How does a small protein grip a site that mixes exposed backbone, greasy side chains and charges of both signs? That is the problem posed by this rhodanese-like domain-containing protein from Burkholderiales. All structures and outcomes here are computed, and none has been confirmed by experiment.

Target: MAARSVNRRDLLTLALAGVGVMWFVATNKKPSVHYTVPEVDLASAKALIDAGAKVIDVRTEKQFKARHLPNAALISLEVLRVGIPASLLAAKESRIVVYCGDGTSTGPEATHILVQAGFTNVANMKSGIEGWSSAGLPTVQG

Starting binder: QPAGFEGLSREQLVERFSRYRDDPAERELAKRAMAEVGYVLIREPTPEIIERIADLYLRAAAAQ

Modelled complex:
Amino acid sequence: MAARSVNRRDLLTLALAGVGVMWFVATNKKPSVHYTVPEVDLASAKALIDAGAKVIDVRTEKQFKARHLPNAALISLEVLRVGIPASLLAAKESRIVVYCGDGTSTGPEATHILVQAGFTNVANMKSGIEGWSSAGLPTVQG
Amino acid sequence: QPAGFEGLSREQLVERFSRYRDDPAERELAKRAMAEVGYVLIREPTPEIIERIADLYLRAAAAQ
């Protein structure tokens, strides 16, 4: 087996490949978990809310206070990851719309948790509060 | 019999809830303590989750 010498081009190639691998590993070191959950588009979510669906904001308290959907209750994903309010469990069959910022990660995880806990009528609002706001729908503060 | 969770510091609660992993009787006491502050635990304990459970207990107890 012939030994291969390493020259400057090979070192540059290895360094570039190594940087690419480290960049890829760093950006993918914590694989995202994707949840397949019930979802509604923005128009359907608005219709459900207008018809009396419970609305749950699963973002942080800081984000909620800055703005949120009218009549939304704050139950953050951080809380749902460890425990569910007993009062919410009493309403497992109620129509519930869950939302987060852009509807792509926090909302799906929160919805998944509720489905696994036996909620039969919960859905994530696609596009979240960003979509709601971009469509010119009202938000409140506090 | 009370779980002995009232009045504990965060560090004491973390230690108290840490027995949750190792002892089925402690699991039931932890569930009762959380139920008294209005929450049903849904996760098996990990070191990270135990700290979050303690934090949730403190916030929920303060809200009562």

The binder lays a strand along the target, hydrogen bonding backbone to backbone with target Val82, Ile84 and Ala86, while its third helix covers target Val79 and Val82. Each step makes replacements in the template, the best binder so far, and is compared with it.

## Step 1: positions 40 and 59

Binder Val40 bonds to target Ile84 and rests on Leu89; binder Arg59 grazes target Glu78 and Val79. What happens with phenylalanine in place of Val40 and leucine in place of Arg59?

Result: The design ranks far worse. Phe40 adds contact with target Ala86, but Leu59 finds no steady partner, and binder Tyr39 and Leu56 lose packing. The ring may displace its neighbours.

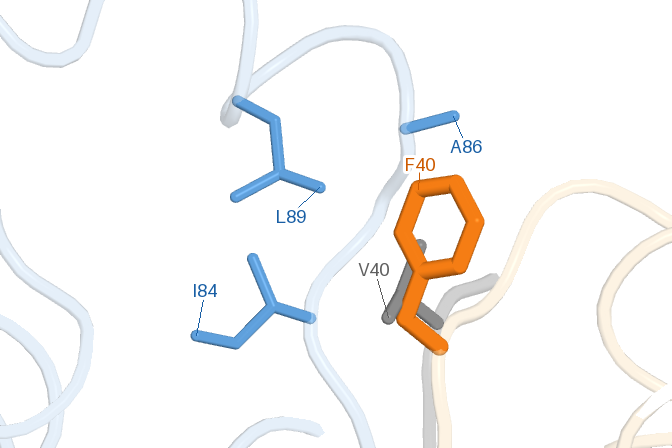
Phenylalanine in place of Val40 near target Ile84, Ala86 and Leu89, with the old side chain gray, the new orange and the target blue. These views use one predicted model apiece and draw its polar contacts as dashes; the text follows the consensus of the predictions, so the two can differ.

## Step 2: positions 41 and 52

Binder Leu41 brushes target Val82 and Gly83; binder Arg52 lies on Val82, near the like-charged target Arg81. What about valine in place of Leu41 and leucine in place of Arg52?

Result: Predicted affinity is much lower. Leu52 removes the like-charge pairing and meets target Glu78 and Val82, while Val41 remains peripheral. Binder Ile53 and Leu56 leave Val82, which may contribute.

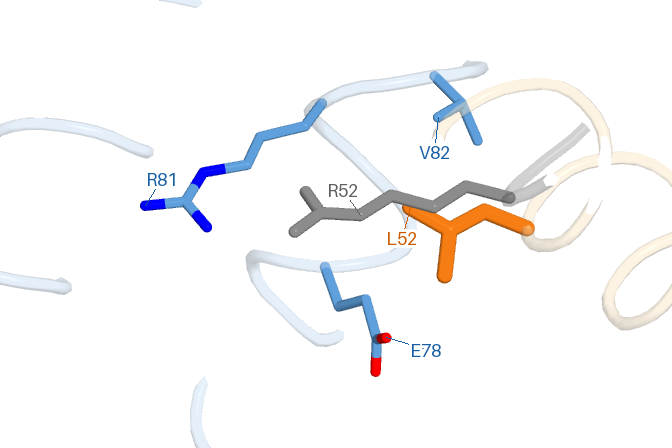
Leucine in place of Arg52, with target Glu78, Arg81 and Val82.

## Step 3: positions 39 and 52

Binder Tyr39 covers target Val79, Ile84 and Pro85, and Arg52 still sits near target Arg81. How does tryptophan in place of Tyr39 fare with leucine in place of Arg52?

Result: The modelled interaction gets stronger, and this becomes the template. Trp39 extends to target Gly83, and Leu52 again meets Glu78 and Val82. The broader ring plausibly covers the strand better, though the shared Leu52 means the contrast with step 2 could reflect position 39 or 41.

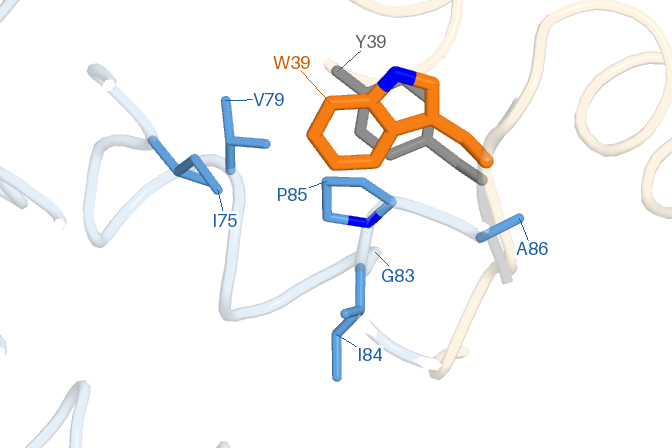
Tryptophan in place of Tyr39, with target Val79, Gly83, Ile84 and Pro85.

## Step 4: positions 41 and 52

Binder Leu41 skims target Val82 and Gly83, while Leu52 lies against target Glu78 and Val82. What follows from alanine in place of Leu41 and phenylalanine in place of Leu52?

Result: The predicted effect is strongly negative. The binder cannot be placed reliably, so there are no contacts to explain why.

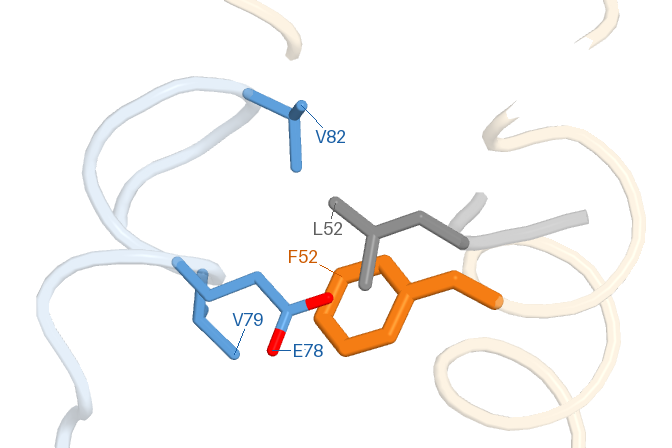
Phenylalanine in place of Leu52, with target Glu78, Val79 and Val82.

## Step 5: positions 40 and 52

Binder Val40 now touches target Ala86 and Leu89, and Leu52 meets target Glu78 and Val82. What if we put alanine in place of Val40 and phenylalanine in place of Leu52?

Result: Again the design ranks far worse, with an uncertain binding position. Phe52 is common to both steps and may be too bulky, but it never appears alone.

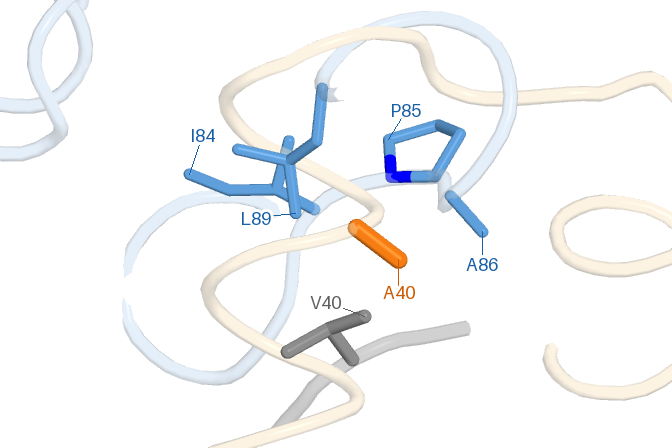
Alanine in place of Val40, overlaid on the template's pose near target Ile84, Ala86 and Leu89.

## Step 6: positions 42 and 59

Binder Ile42 contacts target Arg81, Val82 and Ile84, and in this template Arg59 forms a salt bridge with target Glu61. How about valine in place of Ile42 and asparagine in place of Arg59?

Result: The binder is predicted to bind more weakly. Val42 keeps its backbone bond and trades target Arg81 for Gly83. Short, neutral Asn59 loses the salt bridge, a plausible cost.

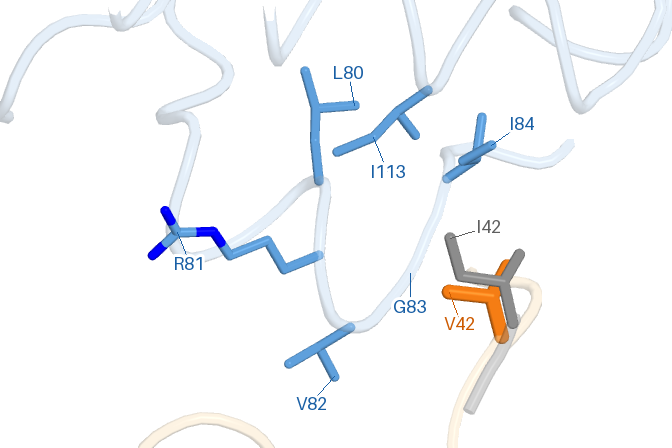
Valine in place of Ile42, with target Arg81, Val82, Gly83 and Ile84.

## Step 7: positions 41 and 49

Binder Leu41 lightly touches target Val82 and Gly83, and binder Ile49 leans on Val82. What comes of isoleucine in place of Leu41 and glutamine in place of Ile49?

Result: Predicted affinity is higher, and both replacements join the template. Their own partners are unchanged, but binder Leu52 gains target Val79, Ile53 regains Val82, and Arg43 loses some packing. Perhaps branched isoleucine steadies the strand, or glutamine lets the helix settle.

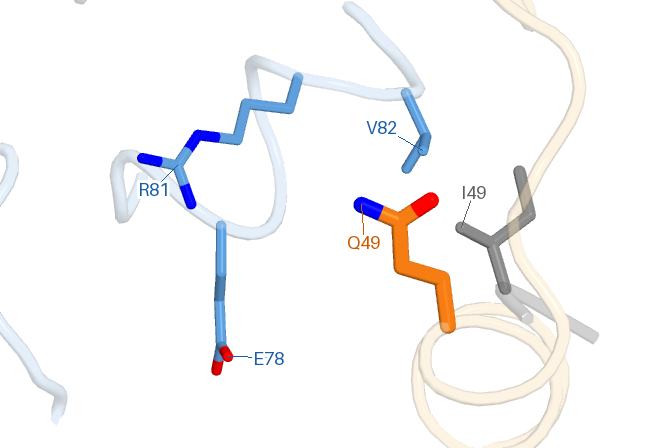
Glutamine in place of Ile49, with target Glu78, Arg81 and Val82.

## Step 8: positions 40 and 59

Binder Val40 sits against target Ala86 and Leu89, and Arg59 pairs with target Glu61. What does phenylalanine in place of both Val40 and Arg59 do?

Result: The modelled interaction gets much weaker. Phe40 gains no partner, and Phe59 has no lasting contact. The lost charge pair, crowding at 40, or both could be responsible.

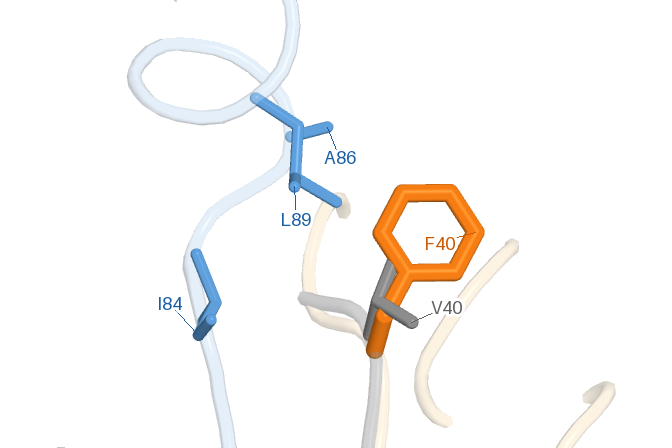
Phenylalanine in place of Val40, with target Ile84, Ala86 and Leu89.

## Step 9: positions 39 and 49

Binder Trp39 spans target Val79, Gly83, Ile84 and Pro85, and Gln49 touches target Val82. What if the original residues return, tyrosine in place of Trp39 and isoleucine in place of Gln49?

Result: This version ranks far worse. Tyr39 misses target Gly83, Ile49 stays on Val82, and binder Val40 and Ile42 lose packing. Tryptophan may help seat the strand, though the two reversals cannot be separated.

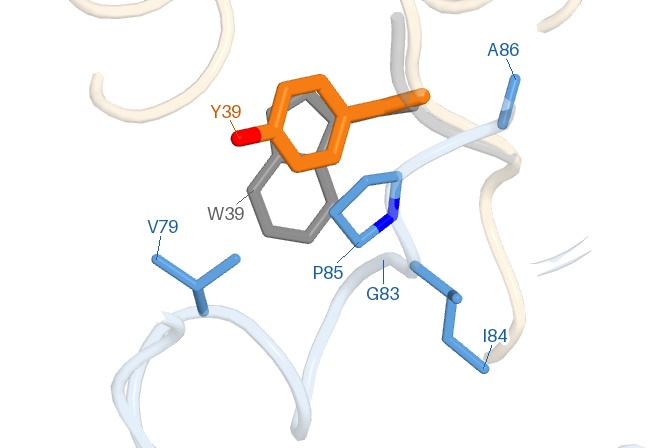
Tyrosine in place of Trp39 near target Val79, Gly83, Ile84 and Pro85, with the template overlaid on the new pose.

## Step 10: positions 42 and 43

Binder Ile42 rests on target Val82 and Ile84, and Arg43 hydrogen bonds to the backbone of target Arg81. What do you expect from leucine in place of Ile42 and proline in place of Arg43?

Result: Predicted affinity is much lower. Leu42 exchanges target Ile84 for Arg81, and Pro43 makes no steady contact. Proline cannot donate a hydrogen bond, which probably loosens this loop.

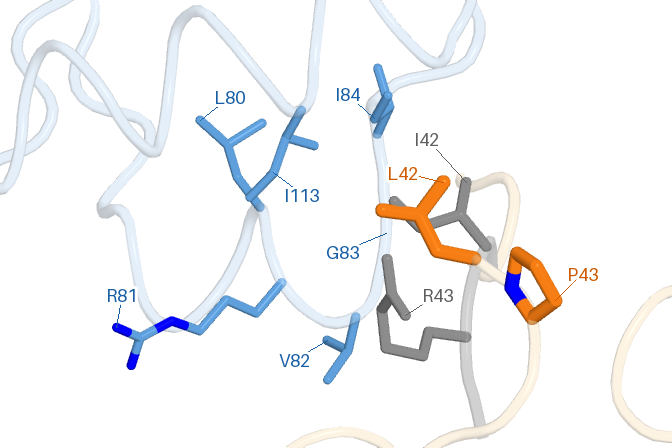
Leucine in place of Ile42 and proline in place of Arg43, with target Arg81, Val82 and Ile84.

## Step 11: positions 45 and 56

Binder Pro45 only grazes target Val82, as Leu56 does target Val79. Where do isoleucine in place of Pro45 and phenylalanine in place of Leu56 lead?

Result: The predicted effect is sharply negative, and no dependable arrangement emerges. These residues may shape the binder itself, but contacts cannot tell us.

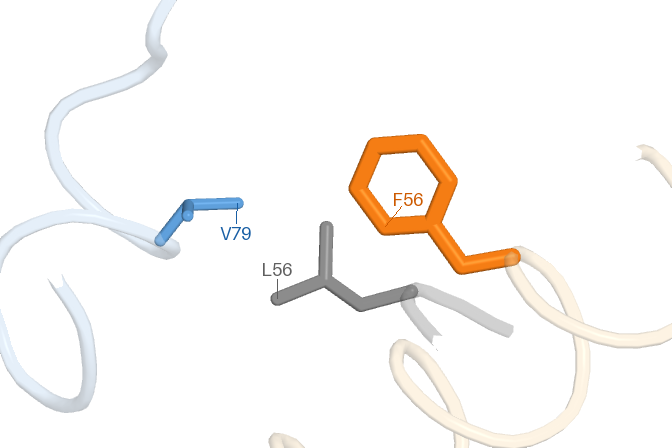
Phenylalanine in place of Leu56, overlaid on the template's pose beside target Val79.

## Step 12: positions 52 and 53

Binder Leu52 contacts target Glu78 and Val79, and Ile53 contacts target Val82. What about methionine in place of Leu52 and leucine in place of Ile53?

Result: Predicted affinity is essentially unchanged, so the template stays. Met52 covers target Val79 and Val82 while Leu53 recedes, suggesting that similar greasy side chains can share this job.

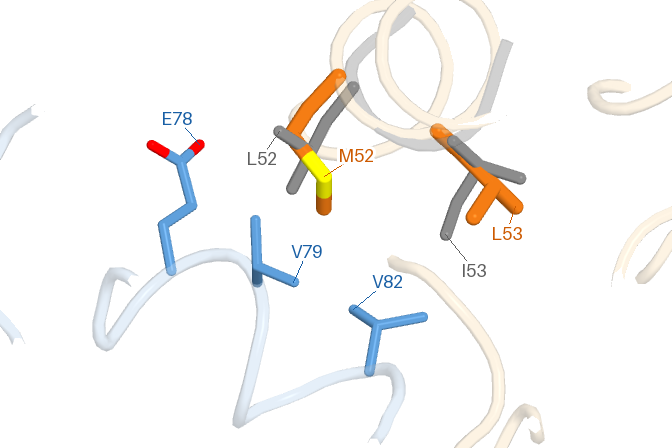
Methionine in place of Leu52 and leucine in place of Ile53, with target Glu78, Val79 and Val82.

## Step 13: positions 41 and 53

Binder Ile41 skims target Val82 and Gly83, and Ile53 presses on Val82. How do valine in place of Ile41 and leucine in place of Ile53 compare?

Result: The design ranks about the same and is not kept. Both new residues touch the target only lightly. Val41 is tolerated here, so its part in step 2 may have been small or dependent on context.

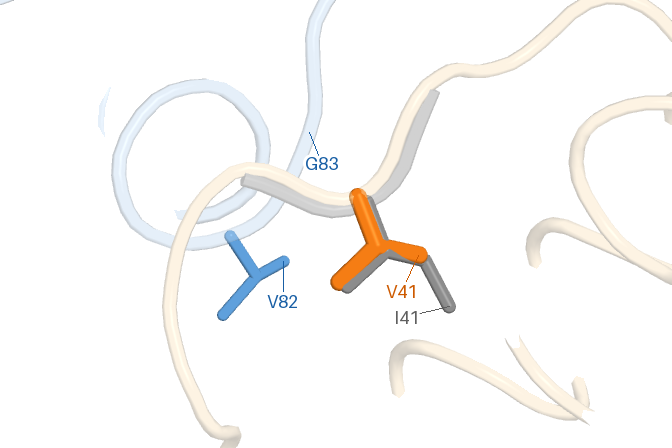
Valine in place of Ile41, with target Val82 and Gly83.

## Step 14: positions 39 and 42

Binder Trp39 covers target Val79 and Gly83 through Pro85, while Ile42 meets target Val82 and Ile84. What happens with phenylalanine in place of both Trp39 and Ile42?

Result: The binder is predicted to bind far more weakly. Phe39 retains tryptophan's partners and Phe42 adds target Gly83, so the contacts leave the drop unexplained.

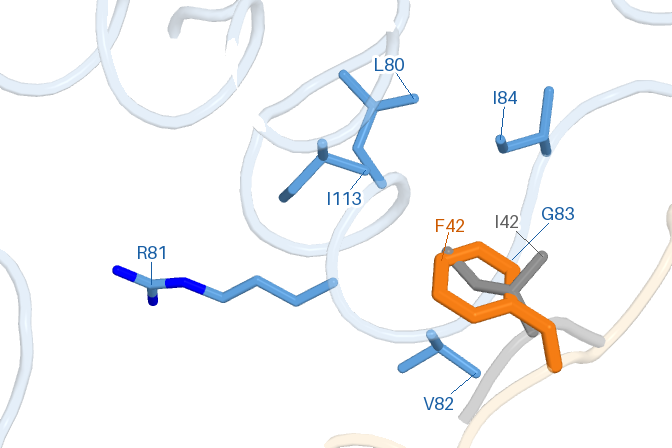
Phenylalanine in place of Ile42, with target Val82, Gly83 and Ile84.

## Step 15: positions 40 and 45

Binder Val40 nestles against target Ala86 and Leu89, and Pro45 brushes target Val82. What follows from tyrosine in place of Val40 and valine in place of Pro45?

Result: The modelled interaction gets far weaker. Tyr40 keeps valine's partners, but Val45 makes no lasting contact and binder Ile42 loses packing on target Val82. Either the ring or the missing proline could distort the strand and loop.

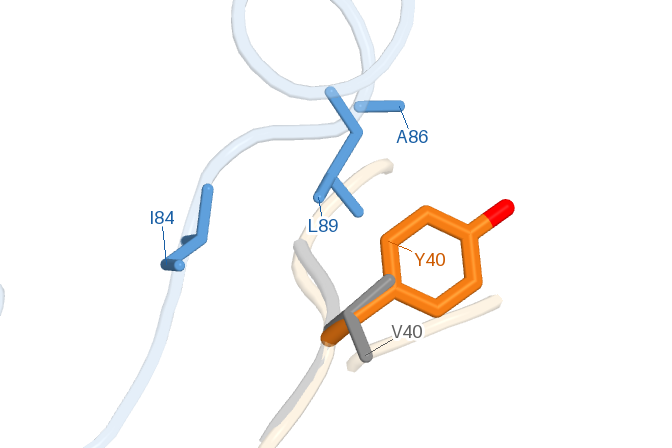
Tyrosine in place of Val40, with target Ile84, Ala86 and Leu89.

## Step 16: positions 40 and 52

Binder Val40 touches target Ala86 and Leu89, and Leu52 touches target Glu78 and Val79. What about alanine in place of Val40 and glutamate in place of Leu52?

Result: The predicted effect is heavily negative. Ala40 keeps only its backbone bond, Glu52 sits against the like-charged target Glu78, and binder Arg59 loses its salt bridge. Lost packing and repulsion probably both count.

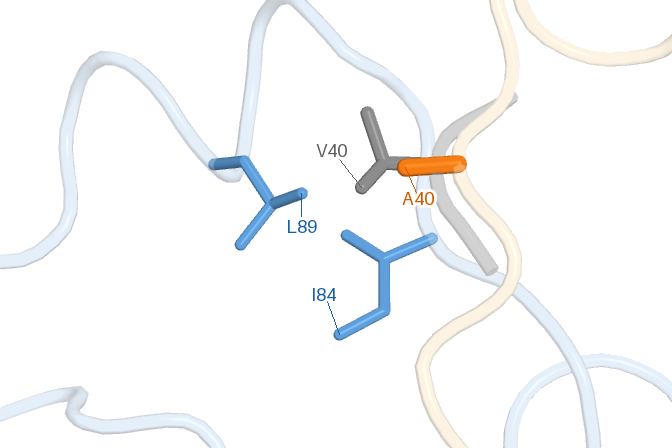
Alanine in place of Val40 near target Ile84 and Leu89, with the template overlaid on the new pose.

## What does this target want?

The best design comes from step 7. It carries Trp39, Ile41, Gln49 and Leu52, ranks far better than the start, and has a confidently predicted interface.

Final binder: QPAGFEGLSREQLVERFSRYRDDPAERELAKRAMAEVGWVIIREPTPEQIELIADLYLRAAAAQ

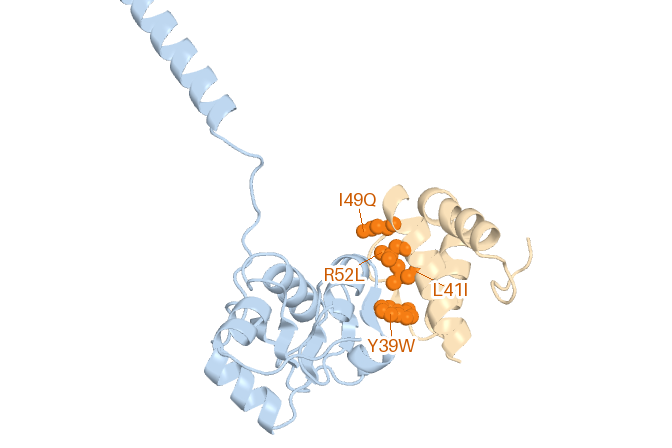
The final complex, with the target pale blue, the binder pale orange and the replaced side chains as orange spheres.

The predictions favor backbone bonds from binder Gly38, Val40 and Ile42 to target Ala86, Ile84 and Val82. Around them, they favor broad tryptophan at 39, compact valine at 40, and branched aliphatic residues at 41 and 42. On the helix, they favor Gln49 against target Val82, leucine or methionine at 52, and isoleucine or leucine at 53. Binder Arg43 supplies a hydrogen bond to target Arg81, and Arg59 a positive charge for target Glu61.

Because replacements came in pairs, the cautions are provisional. The predictions argue against rings at binder positions 40, 42, 52 and 56, alanine at 40, and losing Arg43, Pro45 or Arg59. They also favor keeping charge away from position 52, which lies near both target Glu78 and Arg81.